# Shaping a nanobody against a carrier domain-containing protein

## The starting design

The starting design is a 126-residue nanobody that rests two loops, CDR2 and CDR3, on a largely helical surface of its target, a carrier domain-containing protein from Oxalobacteraceae.

Target: MSDFNNRAALEQKIADILRKLLMIEDDIVLDVKADLVGQIGLDSIEAFDAVATLHEILGESIPTTFNPKASNSIDLLSTYIFQQFGDTGVGKILAVDIDELNMADADDSL

Starting nanobody: EVQLLESGGGLVQAGDSLRLSCAASGRTSSIKASGWFRQAPGKEREFVAAIGSSSGVTYYADSVKGRFTISRDNAKNTVYLQMNSLKPEDTAIYYCAAASGYSQLRRRDERLYNYWGQGTQVTVSS

Folding the sequences together gives this model.
């Protein structure tokens, strides 16, 4: 079935979302299991903004029981999305158009 | 196209409370974040508060944290700013703003908001 393929696709999509949001250079490889603080210098504000962005894509509020450790790696974020929102939520993340994430990219109009 | 209309401004005494409302119309499903900005006479417009439309994440300027609360009623397409313990320094025109992109990064930056209301005056006398 597609659950195994969806996990890898979800991990790649989250990596692509993070790359776009944080303007990570294309030549930097994002390891899905490695700590995001260590690999890209993600601070706690950026981590929370990424979580908030994922929930806007999902159309869901952030649960009051949300564990911030879920944002420590792409792997943990993927686990959280599967556990909390199931195949429906995974599908919403997979469907997002990366080019439409930011209306105001880091261009000169900012 | 989204249109925003603020209401609830007025003249109050220091220490009083006011609630501002921002009613959205048009393609309101495109709104992913809403915010409040304010501009005092002779000053640049400054960020006050923001809220993610679905996530519910809130952001506040340090000068209003603990006194102001942003909230949202999605059924009414309306965002509120509850302003408690008002000070003369809060006197300003308050603007409602909305953004259509999913990113919640830089919600304090007014350049990320593509829809704006006309503003409502809040005056706090000492």
């Amino acid at each position: 079935m597609s659950d195994f393929n969806n996990r890898a696709a979800l991990e790649q999509k989250i990596a692509d979302i993070l790359r776009k949001l944080l303007m990570i250079e294309d030549d930097i490889v994002l390891d899905v299991k490695a700590d995001l603080v260590g690999q890209i210098g993600l601070d706690s504000i950026e981590a929370f903004d990424a979580v908030a962005t994922l929930h806007e894509i999902l159309g869901e509020s952030i649960p009051t029981t949300f564990n911030p450790k879920a944002s420590n790696s792409i792997d943990l974020l993927s686990t959280y999305i599967f556990q909390q929102f199931g195949d429906t939520g995974v599908g919403k993340i997979l469907a997002v158009d990366i080019d439409e994430l930011n209306m105001a990219d880091a261009d000169d109009s900012l | 196209e989204v249109q925003l209309l603020e209401s609830g401004g007025g003249l109050v005494q220091a220490g009083d409370s006011l609630r501002l409302s921002c009613a959205a119309s048009g393609r309101t499903s495109s709104i992913k974040a809403s915010g409040w900005f304010r501009q005092a006479p002779g000053k640049e417009r400054e960020f006050v508060a923001a809220i993610g439309s679905s996530s519910g994440v809130t952001y506040y300027a340090d000068s209003v944290k603990g006194r102001f609360t942003i909230s949202r009623d999605n059924a009414k397409n309306t965002v509120y700013l509850q302003m408690n313990s008002l000070k003369p320094e809060d006197t300003a025109i308050y603007y409602c703003a909305a953004a259509s992109g999913y990113s919640q990064l830089r919600r304090r930056d007014e350049r990320l908001y593509n829809y704006w209301g006309q503003g409502t005056q809040v005056t706090v006398s000492s």

Numbering runs sequentially along each chain, not by an antibody scheme, and all mutations are in the binder. Every structure and binding change here is computed rather than measured.

In CDR2, Ser53, Ser54 and Ser55 hydrogen-bond to the target's Glu56, Val57 rests on its Phe48, Ala52 and Ile62, and nearby Tyr59 hydrogen-bonds to its Asp49. In CDR3, Tyr102 lies against the target's Glu56, Ile57, Val96 and Leu101, while Gln104 and Leu105 cover a patch including its Leu21, Asp49 and Thr53.

## Serine in place of Asp109

The Ser109 mutation severely compromises predicted affinity. Asp109, in CDR3, has no stable contact with the target, yet the candidate cannot be placed reliably. The contacts do not explain this, and the starting design remains the running best.

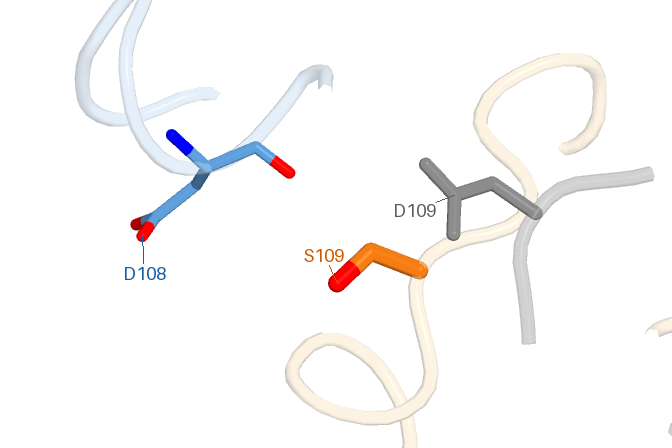
Serine in place of Asp109 near the target's Asp108, with the old side chain gray, the new one orange and target residues blue. Each close-up shows one of several predicted models, with close polar atoms joined by dashes; the discussion ignores those that don't recur across predictions.

## Lysine in place of Gly101, serine in place of Asp109

Here the pair lowers predicted binding. Gly101, in CDR3, only grazes the target's Leu101 and Met103, and lysine adds length and charge there. The loss is smaller than with Ser109 alone, but the binding mode is too uncertain to show why.

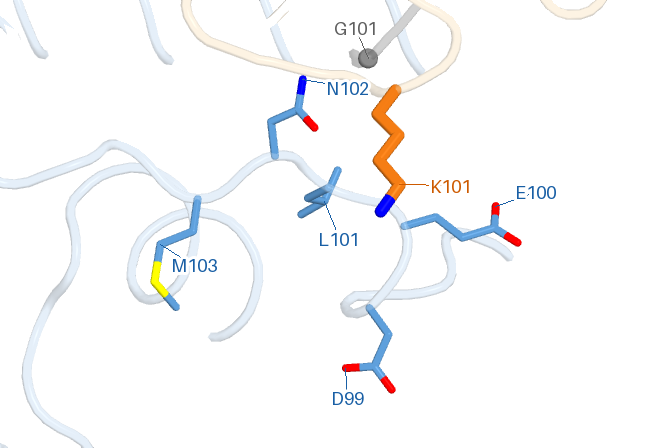
Lysine in place of Gly101, with target residues Asp99 through Met103.

## Lysine in place of Gly101

When Lys101 alone is introduced into the running best, predicted binding declines steeply. No dependable arrangement emerges. Glycine permits backbone angles that other residues disfavor, so the loop as it stands may accommodate a side chain poorly.

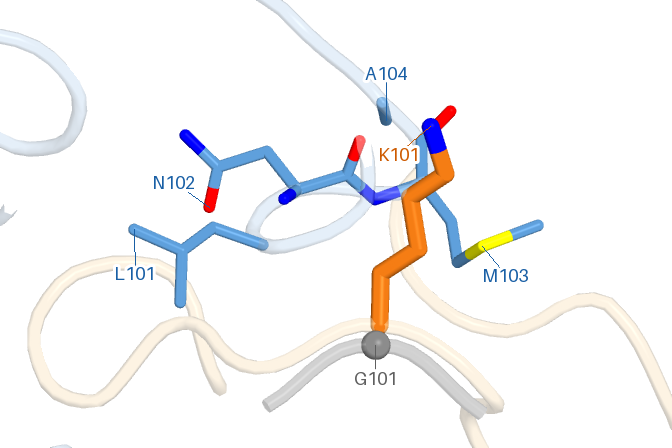
Lysine in place of Gly101, overlaid on the earlier pose, with target residues Leu101 through Ala104.

## Lysine in place of Gly101, aspartate in place of Asn114

This candidate is predicted to bind far more weakly than the running best. Asn114, late in CDR3, has no lasting target contact, and the new complex is poorly defined. Lys101 alone already costs heavily, so we learn little about the aspartate.

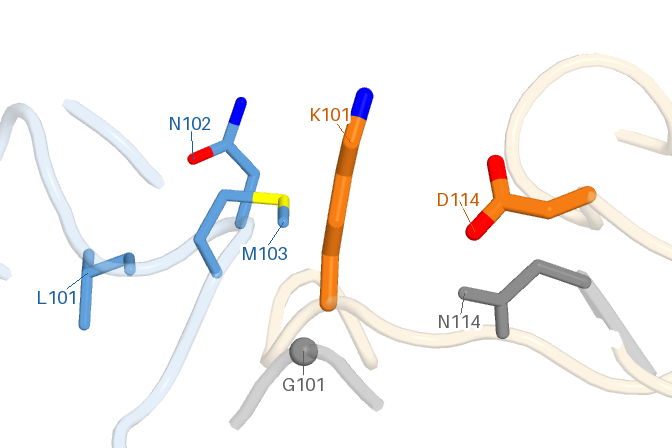
Lysine in place of Gly101 and aspartate in place of Asn114, with the target's Leu101, Asn102 and Met103.

## Threonine in place of Ser54

Of the running best and the Thr54 variant, the better predicted binder is the running best, by far. Ser54 sits against the target's Glu56 and Gly59, and its backbone hydrogen-bonds to Glu56 and Ser61. Threonine's extra methyl may crowd this close approach, though the uncertain model cannot confirm it.

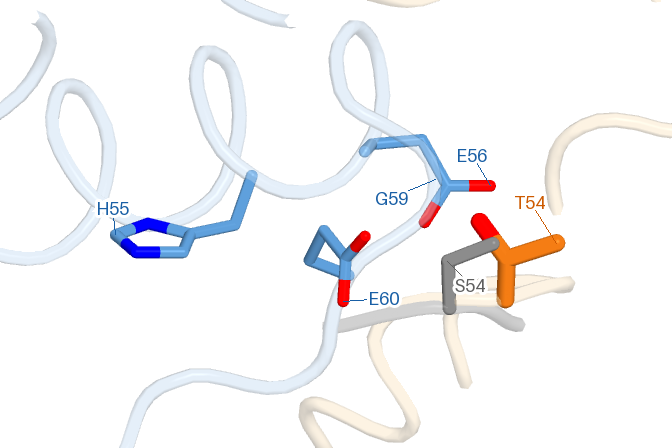
Threonine in place of Ser54, with the target's His55, Glu56, Gly59 and Glu60.

## Leucine in place of Gln104, serine in place of Asp109

Together, these mutations are a loss for predicted binding. Gln104 lies on the target's Ala52, Thr53 and Glu56, with a backbone hydrogen bond to Thr53. Leucine trades its amide for hydrocarbon, but its contacts cannot be established. The drop is milder than with Ser109 alone.

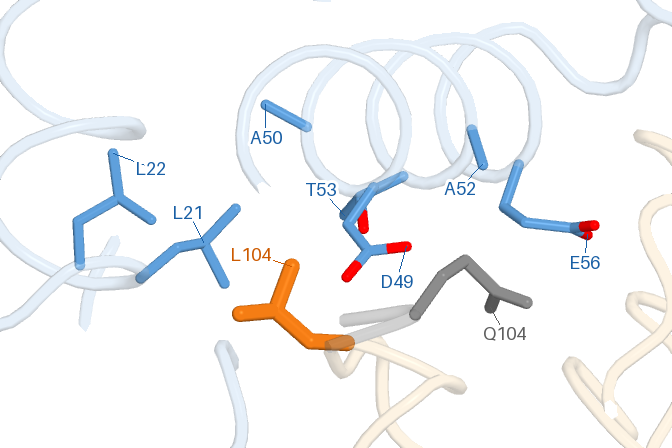
Leucine in place of Gln104, with target residues including Leu21, Asp49, Ala52 and Thr53.

## Leucine in place of Ser55, histidine in place of Ser100

The two mutations sharply compromise predicted affinity. Ser55 fits against the target's Ala52, Glu56 and Ile62 and offers its hydroxyl to Glu56, whereas Ser100 in CDR3 just brushes the target's Met103. Losing that hydroxyl is a plausible cause, but both residues grow and no clear pose separates their effects.

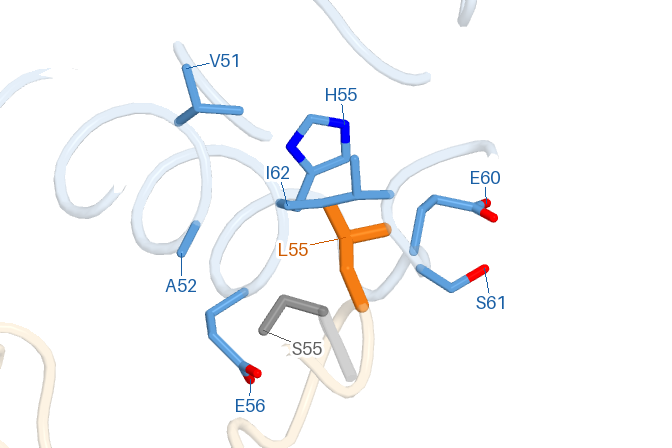
Leucine in place of Ser55, overlaid on the earlier pose, with target residues including Ala52, Glu56 and Ile62.

## Isoleucine in place of Ser103

Here Ile103 keeps predicted binding about steady. Ser103 pairs its backbone with the target's Leu101, while isoleucine merely skims the target's Asn102, and the binder shifts.

The binder's Gln104 gains a hydrogen bond to the target's Leu21 backbone, and Arg106 meets the target's Ile45 and forms a salt bridge with its Asp49. Meanwhile Ser55 loses its packing on the target's Ala52 and Ile62, and Tyr59 its bond to Asp49. These changes seem to cancel, and the starting design stays.

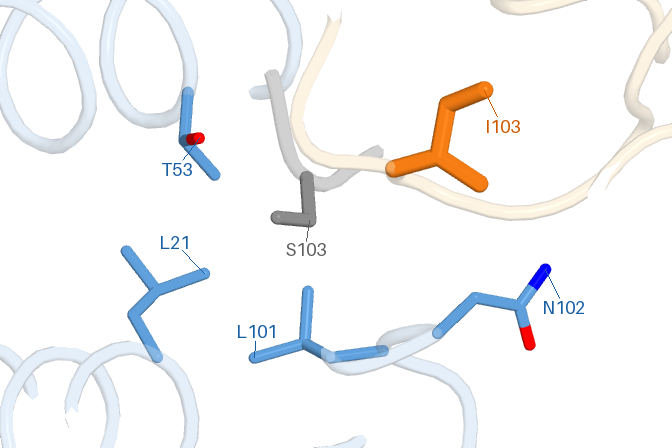
Isoleucine in place of Ser103, with the target's Leu21, Thr53, Leu101 and Asn102.

## Isoleucine in place of Val57

When Ile57 enters the running best, predicted binding declines greatly. Valine nestles among the target's nonpolar Phe48, Ala52 and Ile62. Isoleucine keeps that chemistry but adds a carbon, and no trustworthy pose results, suggesting there is little spare room.

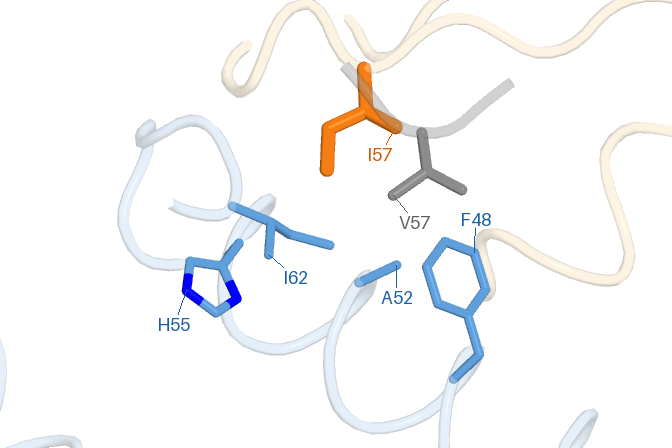
Isoleucine in place of Val57, with the target's Phe48, Ala52, His55 and Ile62.

## Threonine in place of Val57

The Thr57 candidate is expected to bind much more weakly than the running best. Threonine resembles valine in shape but would bring a hydroxyl to the same greasy patch, and its placement is unresolved. The two substitutions suggest that both size and nonpolar character matter here.

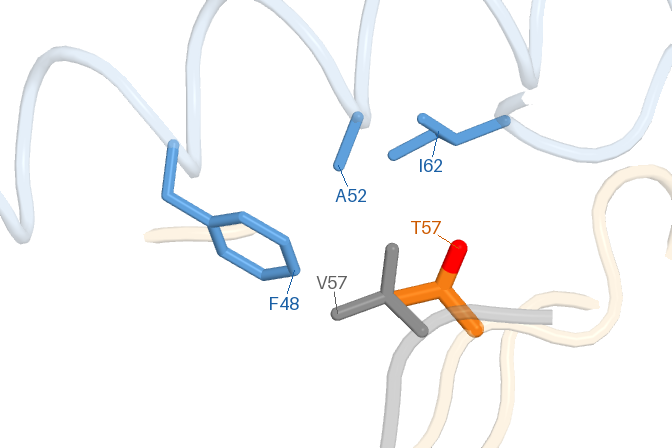
Threonine in place of Val57, with the target's Phe48, Ala52 and Ile62.

## Leucine in place of Gly101

Between the running best and the Leu101 variant, the prediction strongly favors the running best. Glycine's light touch on the target's Leu101 and Met103 gives way to an unsettled complex. Since lysine alone also costs heavily, bulk or lost flexibility seems a likelier cause than charge in this loop.

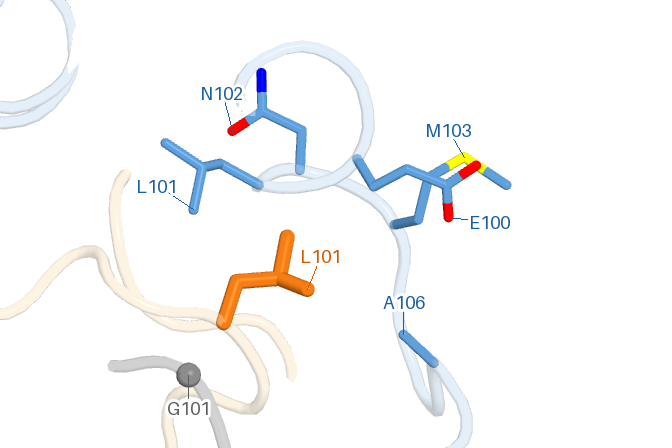
Leucine in place of Gly101, with target residues Glu100 through Met103 and Ala106.

## Phenylalanine in place of Tyr102, proline in place of Leu112

This pair is a large loss for predicted binding. Tyr102 packs broadly around the target's Ile57 and Val96, while Leu112 scarcely reaches its Ala104. Phenylalanine removes a hydroxyl and proline constrains the CDR3 backbone. Either could be responsible, and the model is too doubtful to decide.

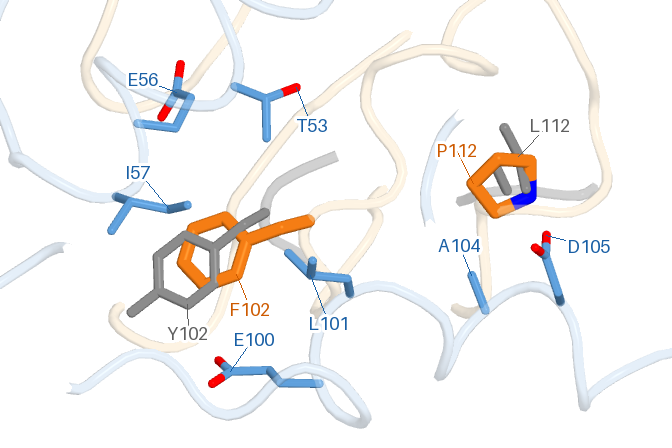
Phenylalanine in place of Tyr102 and proline in place of Leu112, with target residues including Glu56, Ile57, Leu101 and Ala104.

## Lysine in place of Gly101, leucine in place of Gln104, proline in place of Arg108

These three mutations boost predicted affinity, and the candidate becomes the running best. Where glycine hardly made contact, Lys101 lies along the target's Glu100, Leu101 and Asn102. Leu104 leaves glutamine's site for the target's Leu21, Asp49 and Ala50, a partly nonpolar patch that suits it. Pro108, like the arginine, has no steady contact.

The pose shifts. The backbone of the binder's Ser103 now hydrogen-bonds to the target's Thr53, and those of Leu105 and Arg106 to its Asp49. Ser55 releases the target's Ile62, and Tyr59 releases Asp49. Proline may stiffen CDR3 into a shape that accepts the lysine, but no single mutation can take the credit.

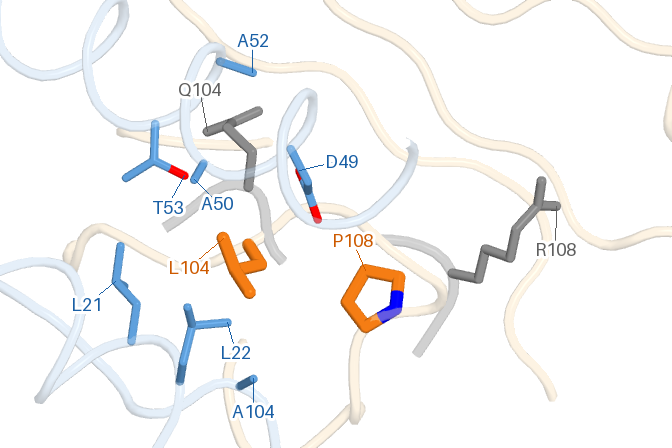
Leucine in place of Gln104 and proline in place of Arg108, with target residues including Leu21, Leu22, Asp49 and Ala50.

## Aspartate in place of Ser54, asparagine in place of Leu105

Here the two mutations lower predicted binding drastically, leaving no convincing pose. Aspartate would put a negative charge against the target's Glu56, and threonine has already fared poorly here, so serine's small size may matter. Leu105 binds the target's Asp49 through its backbone, and asparagine's share of the loss is unknown.

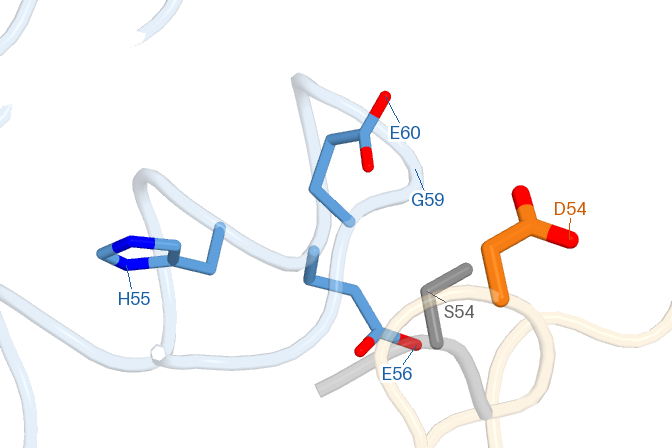
Aspartate in place of Ser54, with the target's His55, Glu56, Gly59 and Glu60.

## Isoleucine in place of Ser103, serine in place of Asp109

When this pair is introduced, predicted binding improves, giving a new running best. Ile103 keeps serine's backbone hydrogen bond to the target's Thr53. Ser109 gives up aspartate's faint contact with the target's Asp105, and the binder's Arg111 gains salt bridges to the target's Asp105 and Asp108.

Removing a negative charge near this acidic tail may help in the shifted pose. Neither mutation helped the starting design alone, however, and their contributions here are not separated.

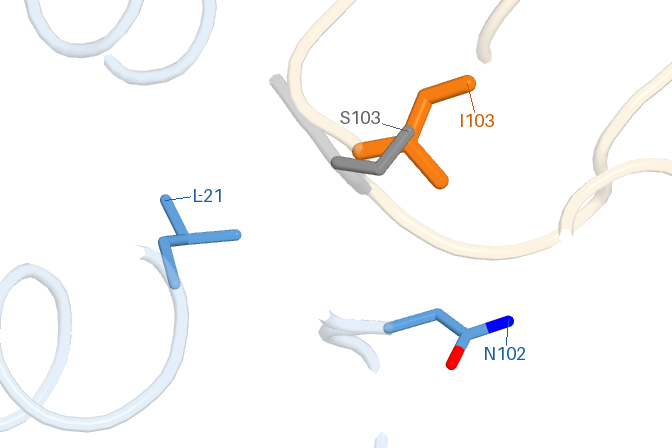
Isoleucine in place of Ser103, with the target's Leu21 and Asn102.

## Threonine in place of Arg106

The Thr106 candidate is predicted to bind more strongly and becomes the running best. Threonine keeps arginine's packing on the target's Ile45 and Asp49 and its backbone bond to Asp49, then adds a side-chain hydrogen bond to that aspartate. A short hydroxyl seems to suit this spot better than a long cation. Elsewhere, the binder's Ser55 gains packing on the target's Ala52 and Glu56, while Arg111 loses its bridge to the target's Asp105.

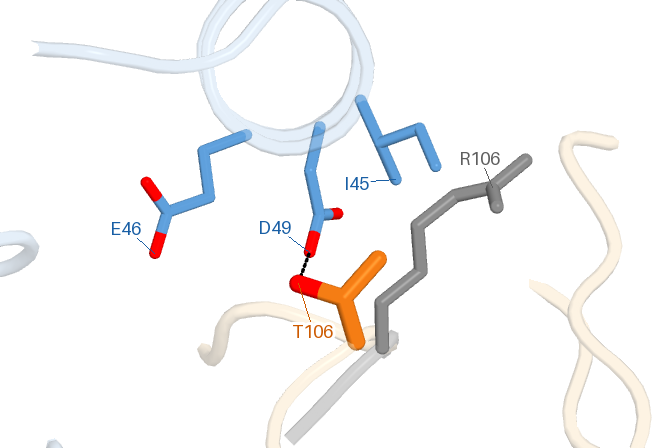
Threonine in place of Arg106, with the target's Ile45, Glu46 and Asp49.

## Asparagine in place of Tyr102, phenylalanine in place of Leu105

Of the running best and this variant, the running best is by far the better predicted binder. Tyr102 spans the target's Glu56, Ile57, Val96, Glu100 and Leu101, a surface asparagine is probably too small to cover. Phenylalanine adds bulk where the binder's backbone meets the target's Asp49. With the pose indeterminate, either may contribute.

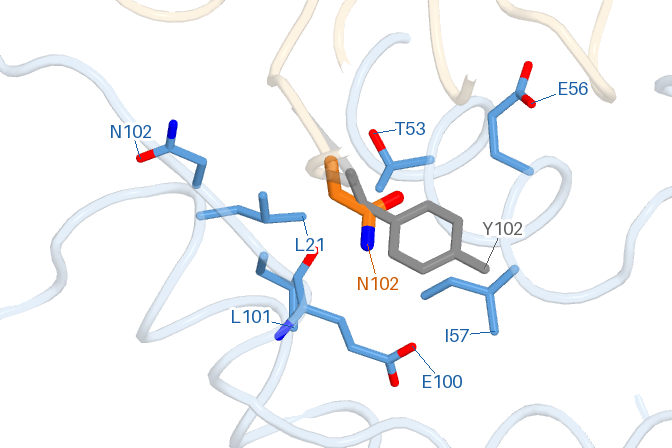
Asparagine in place of Tyr102, overlaid on the earlier pose, with target residues including Glu56, Ile57, Glu100 and Leu101.

## Asparagine in place of Gly56, isoleucine in place of Leu104, lysine in place of Thr106

This trio is a heavy loss for predicted binding. Asparagine enlarges a CDR2 residue that only glances off the target's Glu56. Isoleucine moves the branch point of a side chain resting on the target's Leu21, Leu22 and Asp49, and lysine removes the hydroxyl bonded to Asp49. No reliable complex shows which matters most.

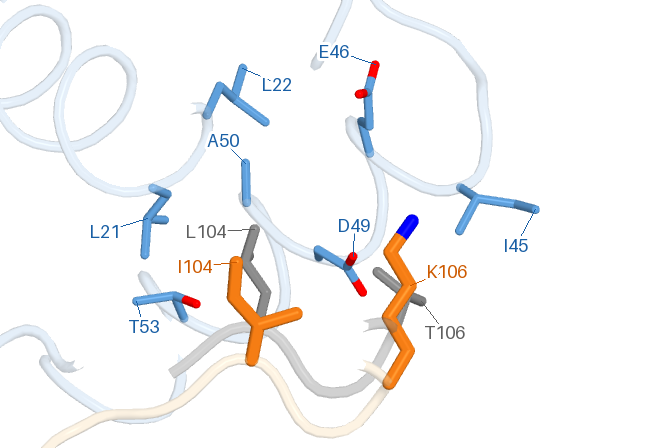
Lysine in place of Thr106 and isoleucine in place of Leu104, with target residues including Leu21, Leu22, Ile45 and Asp49.

## The resulting design

The overall best carries Lys101, Ile103, Leu104, Thr106, Pro108 and Ser109. It is predicted to bind far better than the starting design, with a confidently modelled interface.

Final nanobody: EVQLLESGGGLVQAGDSLRLSCAASGRTSSIKASGWFRQAPGKEREFVAAIGSSSGVTYYADSVKGRFTISRDNAKNTVYLQMNSLKPEDTAIYYCAAASKYILLTRPSERLYNYWGQGTQVTVSS

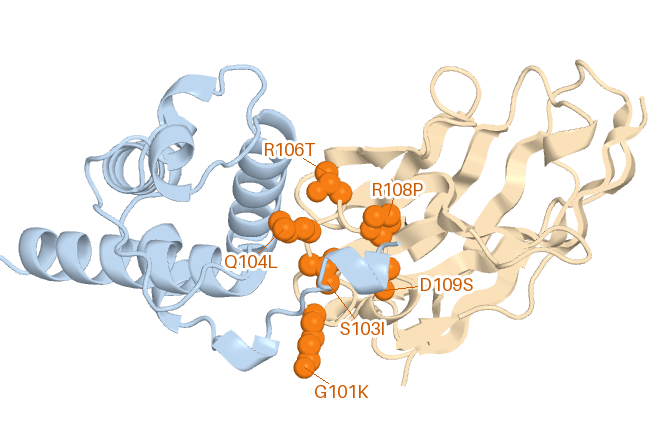
The whole final complex, with the target pale blue, the binder pale orange and the side chains that differ from the start as orange spheres.

## What this target wants from a binder

In CDR2, the predictions favor the small serines at 53 to 55, bonded to the target's Glu56, and valine at 57 against its Phe48, Ala52 and Ile62. They disfavor enlarging Ser54 or making Val57 bigger or polar.

In CDR3, they favor tyrosine at 102 over the target's Ile57, Val96 and Leu101, leucine at 104 on its Leu21 and Leu22, and threonine at 106, whose hydroxyl joins the loop's backbone in holding the target's Asp49. Around this core, Lys101 hydrogen-bonds to the target's Asp99 backbone, Arg107 forms a salt bridge with its Glu46, and Ile103 and Leu112 pack on its Asn102.

Finally, the predictions favor treating CDR3 as a unit. Lys101 and Ser109 each weaken predicted binding when added alone to the starting design, yet both belong to the best one, so avoid judging such mutations apart from their neighbors.